# Substitutions in a minibinder against a DUF952 protein

We begin with a 66-residue minibinder built from two helices, which has no reliably predicted position on its target, a DUF952 domain-containing protein from Acetobacteraceae. All structures and binding effects here are computed, and would need confirming by experiment.

The target: MSQSLCHVATEADWSAAQAGEVYAPAALARDGFLHCCTEAQLGFVLARHFTGATGLLVLRFDPDRVGAAIEWVRSEPDQDPFPHLFGPLPTAAIVSATPA

The starting binder: QQASAEEALLQRIMVEAWREFQREMRKLIKRMRKAGVSEEEIKQFRKLAQRIFMQYLRYFYRALQQ

The predicted pose of the binder on its target:
Amino acid sequence: MSQSLCHVATEADWSAAQAGEVYAPAALARDGFLHCCTEAQLGFVLARHFTGATGLLVLRFDPDRVGAAIEWVRSEPDQDPFPHLFGPLPTAAIVSATPA
Amino acid sequence: QQASAEEALLQRIMVEAWREFQREMRKLIKRMRKAGVSEEEIKQFRKLAQRIFMQYLRYFYRALQQ
Repeated sequence: MSQSLCHVATEADWSAAQAGEVYAPAALARDGFLHCCTEAQLGFVLARHFTGATGLLVLRFDPDRVGAAIEWVRSEPDQDPFPHLFGPLPTAAIVSATPA
Repeated sequence: QQASAEEALLQRIMVEAWREFQREMRKLIKRMRKAGVSEEEIKQFRKLAQRIFMQYLRYFYRALQQ
């Protein structure tokens, strides 16, 4: 079994996803993909992009259960790549939702 | 709560469009297999098609935000 990947979500978007079959926040359409990370990258992501934010959850999901493509993108040549999910995240692929 | 209602509508539109895209993709992949296209080529096609579709949705989202 592959290691889980992480996505930082608002409580509102997670609540909306639980009423249906997929997690598909407005940011998915805005950006064209969902920003994800590994567990090891999570601290960096929270510090860099979510400082001061409240009401956040970490969604952990099984990358083998998503239907959409995952592309690992390197922003800088000397940095580890980050996974980008090009589609909605099925709720069935989400293994946990915990406070950030 | 006006912003929340608009986001909910956008979400419904996006999810329905994604479902329709997936239905059409399955039909096309079936035809590709009948034509002898390899599974590796089908995998690469799906990845490209999904990226293009998500960029199309991004354009649509921006048009709605005027």

Each mutant is made from, and compared with, the best design so far, which we call the reference. Substitutions are always in the binder.

## R31A

Replacing arginine with alanine in helix 1 is predicted to leave binding about the same. Neither version settles on the target, so there are no contacts to compare. The starting design remains the reference.

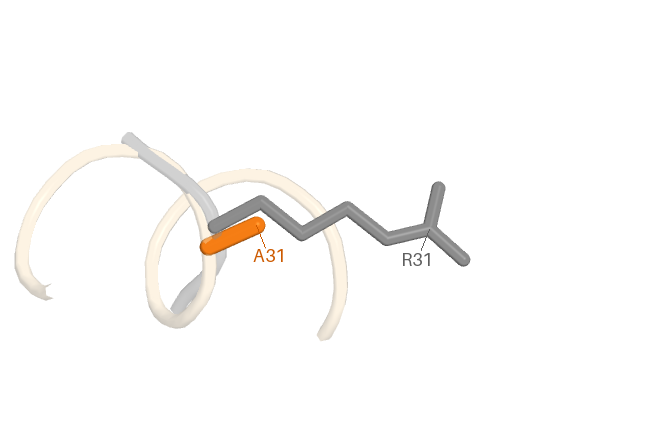
R31A, with the old binder overlaid on the new pose and no target residue close enough to draw; in close-ups, old side chains are gray, new ones orange and target residues blue. Here and below, any dashes link polar atoms that lie close in one sampled model; the discussion ignores those that don't recur across predictions.

## W18Q, L57F and Y61Q

Together, these substitutions are predicted to weaken binding. Two aromatic side chains become polar and a leucine becomes aromatic, but with no dependable pose before or after, contacts cannot explain the loss. We drop all three.

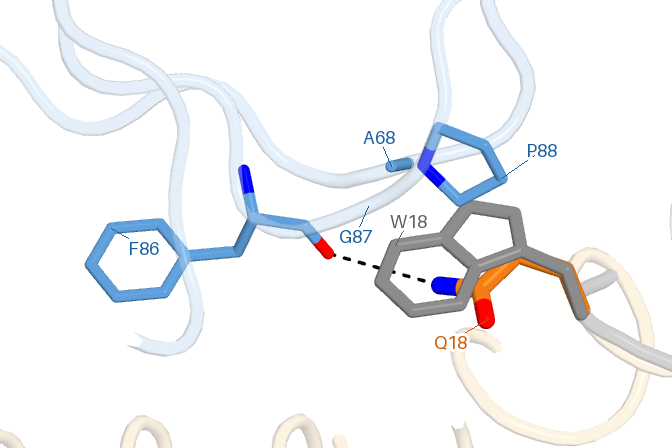
W18Q near target A68, F86, G87 and P88, with the old binder overlaid on the new pose.

## M25L

Leucine at this helix 1 position is predicted to strengthen binding. The binder now takes a defined pose, yet L25 makes no lasting contact with the target. The effect may be indirect, perhaps through leucine steadying the helices. This mutant becomes the reference.

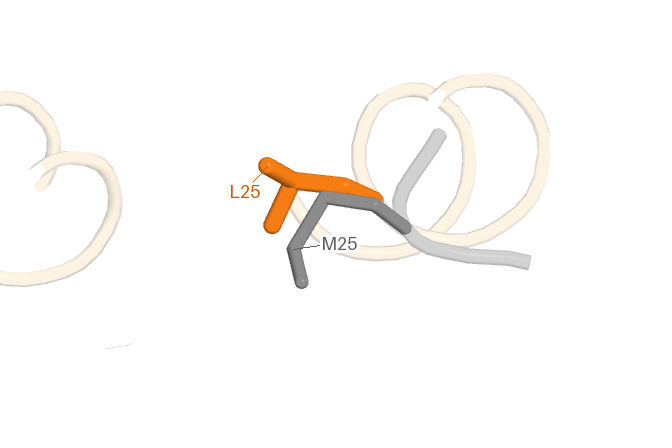
M25L, with no target residue close enough to draw.

## V15Y

With tyrosine here in helix 1, predicted binding weakens. The valine rests against target V22, whereas the mutant has no reliable pose. A large ring may be hard to accommodate beside that loop, and we keep the valine.

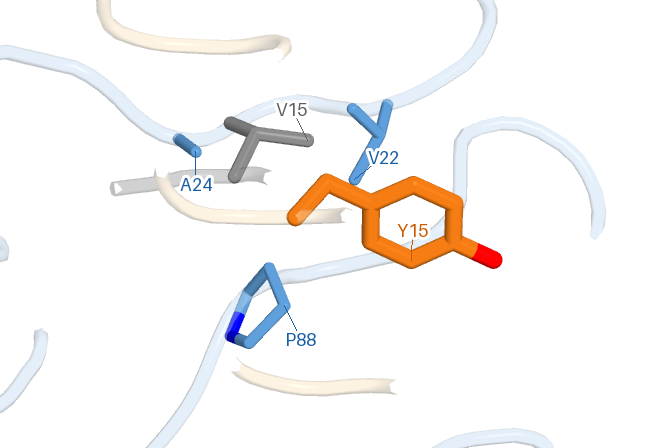
V15Y beside target V22, A24 and P88.

## Q11H, R46K and Q50K

This trio is predicted to weaken binding sharply. In the reference, all three positions hydrogen-bond to the target's backbone: binder Q11 to A24, R46 to G67, and Q50 to G67 and A69. The new side chains may not reproduce that geometry, and the pose becomes uncertain. We cannot single out a cause, and none is kept.

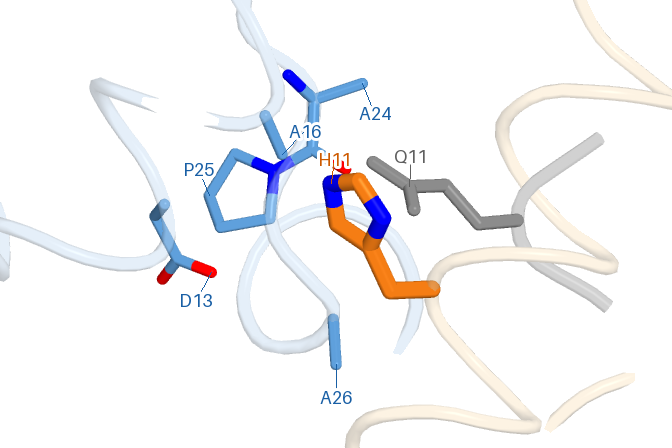
Q11H among target D13, A16, A24, P25 and A26.

## M14L, M54E and Y61Q

Here the prediction is much weaker binding. Before the change, binder M14 touches target A29, binder Y61 lies against A29 and R30, and binder M54 nestles among L28, G32, F86 and G87. Afterwards the binder has no settled placement. Putting a charge into M54's largely nonpolar site is a plausible cause, though not an isolated one. The reference stands.

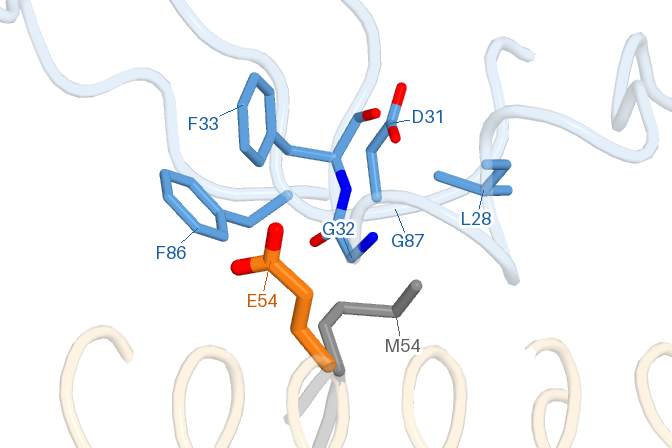
M54E near target L28, G32, F86 and G87, with the mutant overlaid on the earlier pose.

## M14L, Q50S and L57M

These three are predicted to strengthen binding. In helix 1, L14 keeps methionine's contact with target A29 and adds L28, extending the nonpolar contact. In helix 2, S50 gives up glutamine's hydrogen bonds and only grazes target G67, A68, A69 and F86. Position 57 brushes target A29 either way. The leucine is an appealing explanation, but credit belongs to the set, which we carry forward.

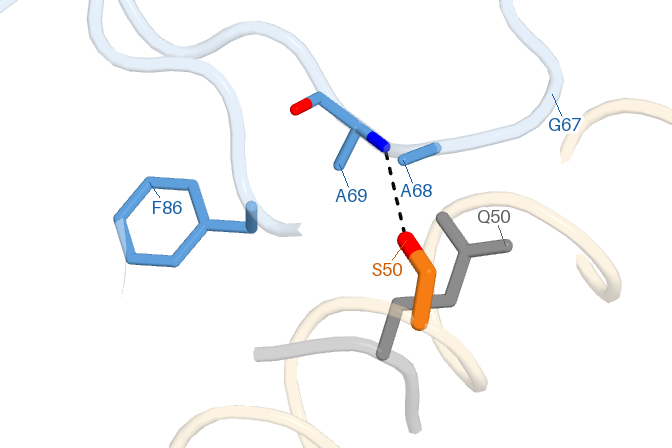
Q50S beside target G67, A68, A69 and F86.

## W18V, S50F, R51N and M54F

Predicted binding weakens greatly with this combination, and the pose is no longer dependable. The mutant removes binder W18, which lies on target G87 and P88, and binder R51, which touches F86 and forms a salt bridge with E71. It also puts rings at positions 50 and 54, possibly crowding the surface around target F86. We discard it.

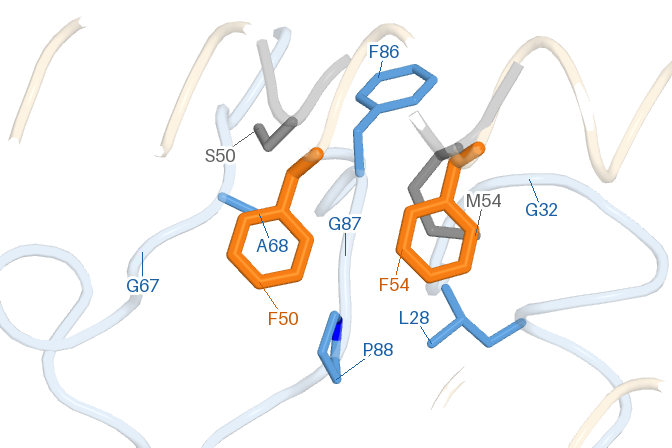
M54F and S50F with target L28, G32, G67, A68, F86, G87 and P88.

## L10I

This change of branching in helix 1 is predicted to strengthen binding. Leucine has no persistent target contact, while isoleucine reaches target A26, and binder L14 gains a contact with target A24. Branching nearer the backbone may fit this small nonpolar patch better. We have a new reference.

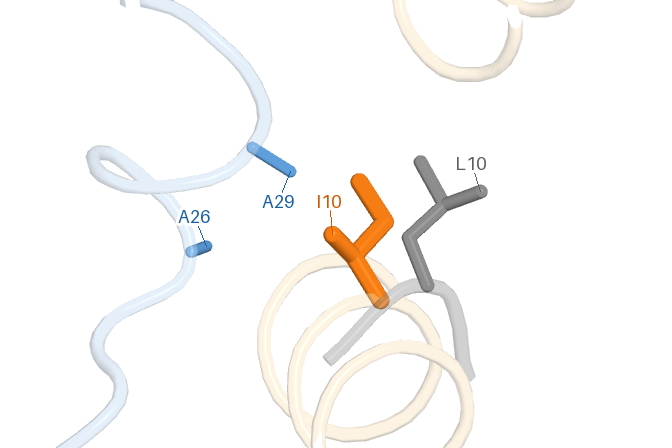
L10I near target A26 and A29.

## R58E

Reversing this charge in helix 2 is predicted to weaken binding severely. The arginine lies against target D31 and G32, while the glutamate mutant finds no reliable pose. Repulsion from the acidic D31 is a reasonable inference, so arginine stays.

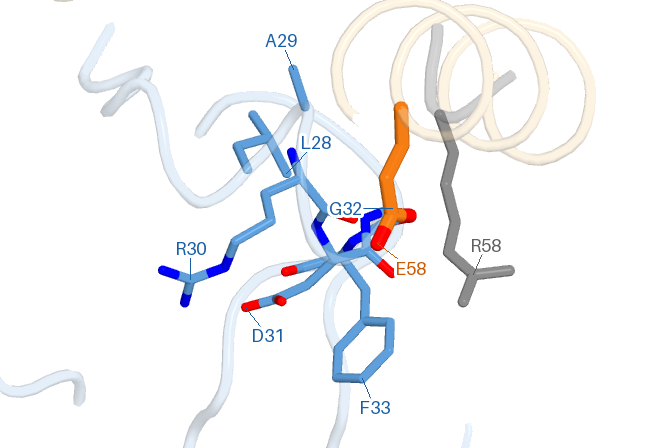
R58E near target R30, D31 and G32, with the mutant overlaid on the earlier pose.

## K47R, R51W, M54F and M57Y

Changing these helix 2 residues is predicted to weaken binding by a wide margin. In the reference, binder K47 and R51 touch target A69, M54 occupies its nonpolar site, and M57 skims target A29. The mutant cannot be placed with confidence. Added bulk and the loss of R51's salt bridge to target E71 could both contribute, and we keep none of it.

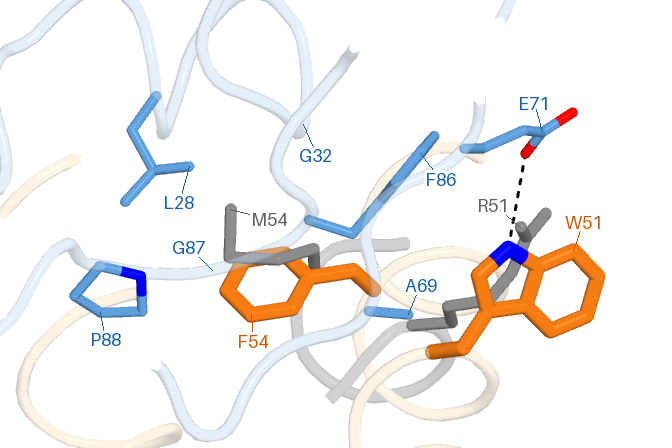
M54F and R51W with target L28, G32, A69, E71, F86, G87 and P88.

## Q11S, L14A and R58Q

Weaker binding is predicted for this mutant. Binder S11 trades a hydrogen bond to target D13 for one to the backbone of A24, and loses touch with A26. Alanine at 14 no longer reaches target A24 or L28. Binder Q58 stays against target D31 and G32 and adds backbone hydrogen bonds to R30 and D31. Those bonds apparently cannot offset the lost packing or charge, so the reference holds.

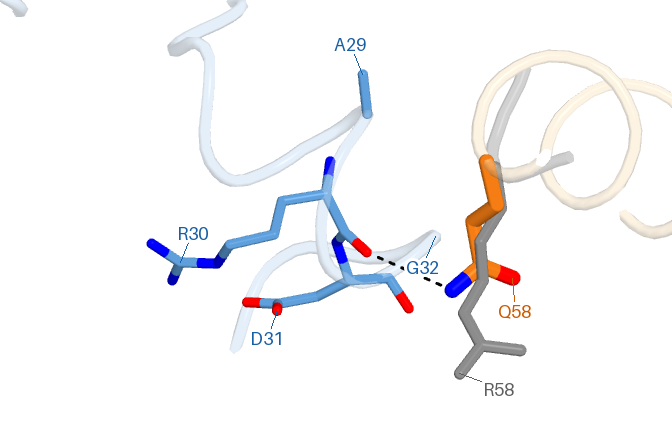
R58Q beside target A29, R30, D31 and G32.

## K47R, S50P and R58E

These substitutions are predicted to weaken binding. Position 47 still touches target A69, and this time E58 remains against target D31 and G32. Proline keeps the contact with target A68 but cannot make the hydrogen bonds that S50 now forms with the backbone of A69 and F86. Binder M54 also loses target F86. Proline may distort helix 2, although the charge reversal could account for the loss too. We set the mutant aside.

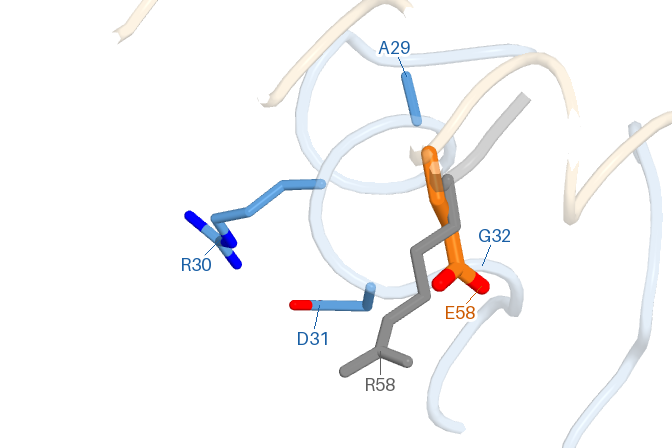
R58E beside target A29, R30, D31 and G32.

## E7S, L14M and R58Q

For this set, the prediction is a large weakening of binding. In the reference, binder E7 touches target A26, L14 meets A24 and L28, and R58 meets D31 and G32. With the substitutions, the pose becomes uncertain. Changes to both helices may add up, but we cannot separate them, and none goes forward.

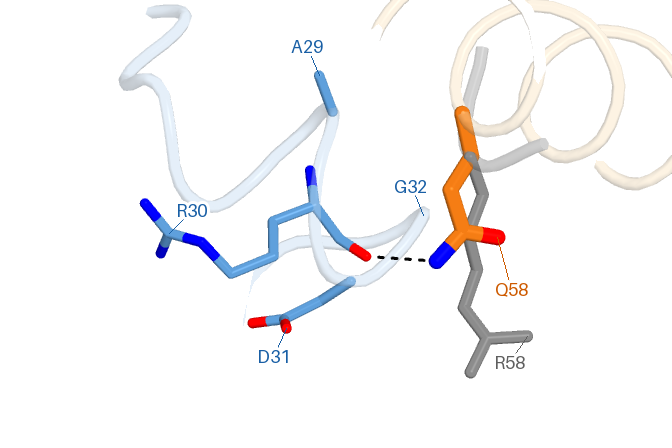
R58Q near target A29, R30, D31 and G32.

## A3L, A8K, V15E and R58K

Together, these are predicted to strengthen binding. Binder L3, in the N-terminal loop, makes a new nonpolar contact with target A12, while position 8 still has no regular partner. Binder E15 only skims target V22 and A24, and binder Q11 loses its contact with target P25. Binder K58 preserves the positive charge against target D31 and G32. The added leucine may help, but it is not tested alone. All four enter the reference.

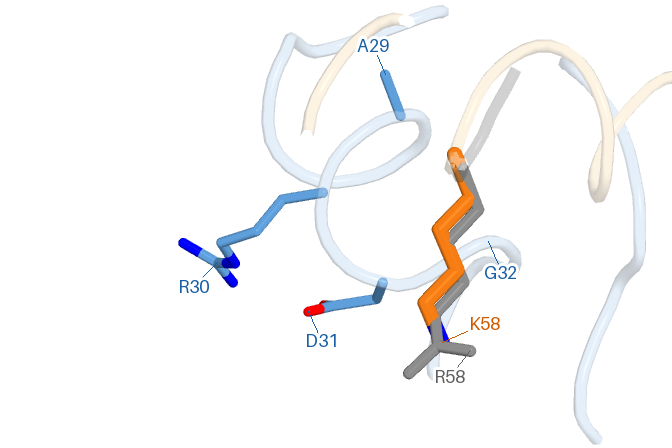
R58K beside target A29, R30, D31 and G32.

## L14E

Glutamate at this position is predicted to weaken binding drastically. It retains leucine's contacts with target A24 and L28 and even adds A29, with a backbone hydrogen bond, while binder R51 loses target A69. The cost of stripping water from a carboxylate on a nonpolar patch probably outweighs the added contacts. Leucine stays.

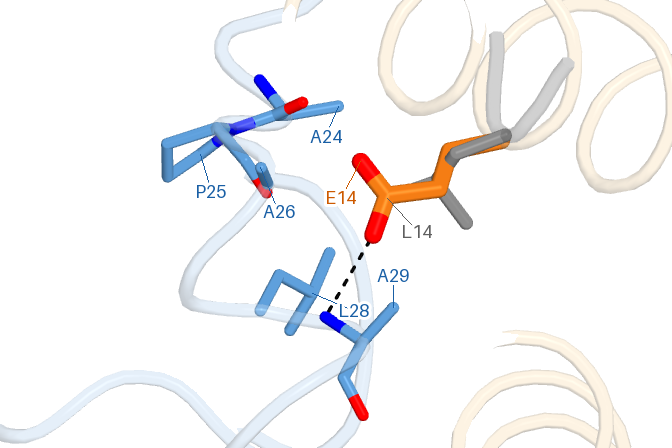
L14E among target A24, P25, A26, L28 and A29.

## L14Y

With tyrosine instead, predicted binding is far weaker. The ring meets target L28 and A29 but loses A24. Elsewhere, binder I10 loses target A26, S50 loses its hydrogen bond to F86, and R51 loses A69. These scattered losses suggest that the ring shifts the whole binder, and we retain leucine.

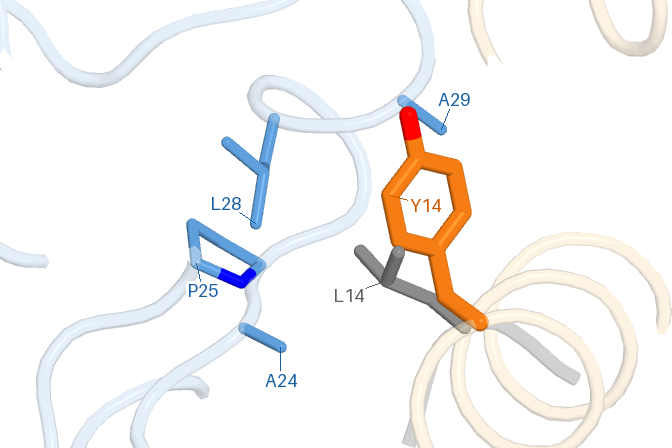
L14Y among target A24, P25, L28 and A29.

## What this target wants from a binder

The best design carries A3L, A8K, L10I, M14L, V15E, M25L, Q50S, L57M and R58K. It has a confidently modelled interface and is predicted to bind far more strongly than the start.

Its sequence: QQLSAEEKLIQRILEEAWREFQRELRKLIKRMRKAGVSEEEIKQFRKLASRIFMQYMKYFYRALQQ

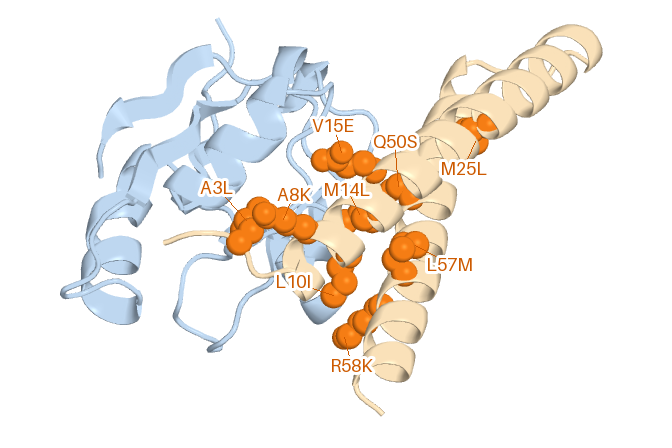
The final complex, with the target pale blue, the binder pale orange and side chains that differ from the start as orange spheres.

Along helix 1, the predictions favor medium-sized aliphatic side chains: isoleucine at 10 against target A26, and leucine at 14 against A24 and L28. Leucine at 25 appears to help indirectly. Binder L3, E7 and W18 extend the interface to target A12, A26 and P88, respectively, though their individual contributions are untested.

Along helix 2, the predictions favor a positive residue at 58 beside target D31. The favored design also has a small hydrogen-bond donor at 50 for the backbone of target A69 and F86, arginine at 51 for E71, and flexible, nonpolar methionine at 54 among L28, G32, F86 and G87. Binder K47 on target A69, and Y61 on A29 and R30, flank them. Apart from 58, the evidence on this helix comes only from combined substitutions.

The predictions argue against glutamate or tyrosine at 14, tyrosine at 15 and glutamate at 58. Less certainly, they disfavor rings at 50, 51 and 54, proline at 50 and a charge at 54. Extra hydrogen bonds do not appear to make up for a side chain whose size or charge is ill suited to its site.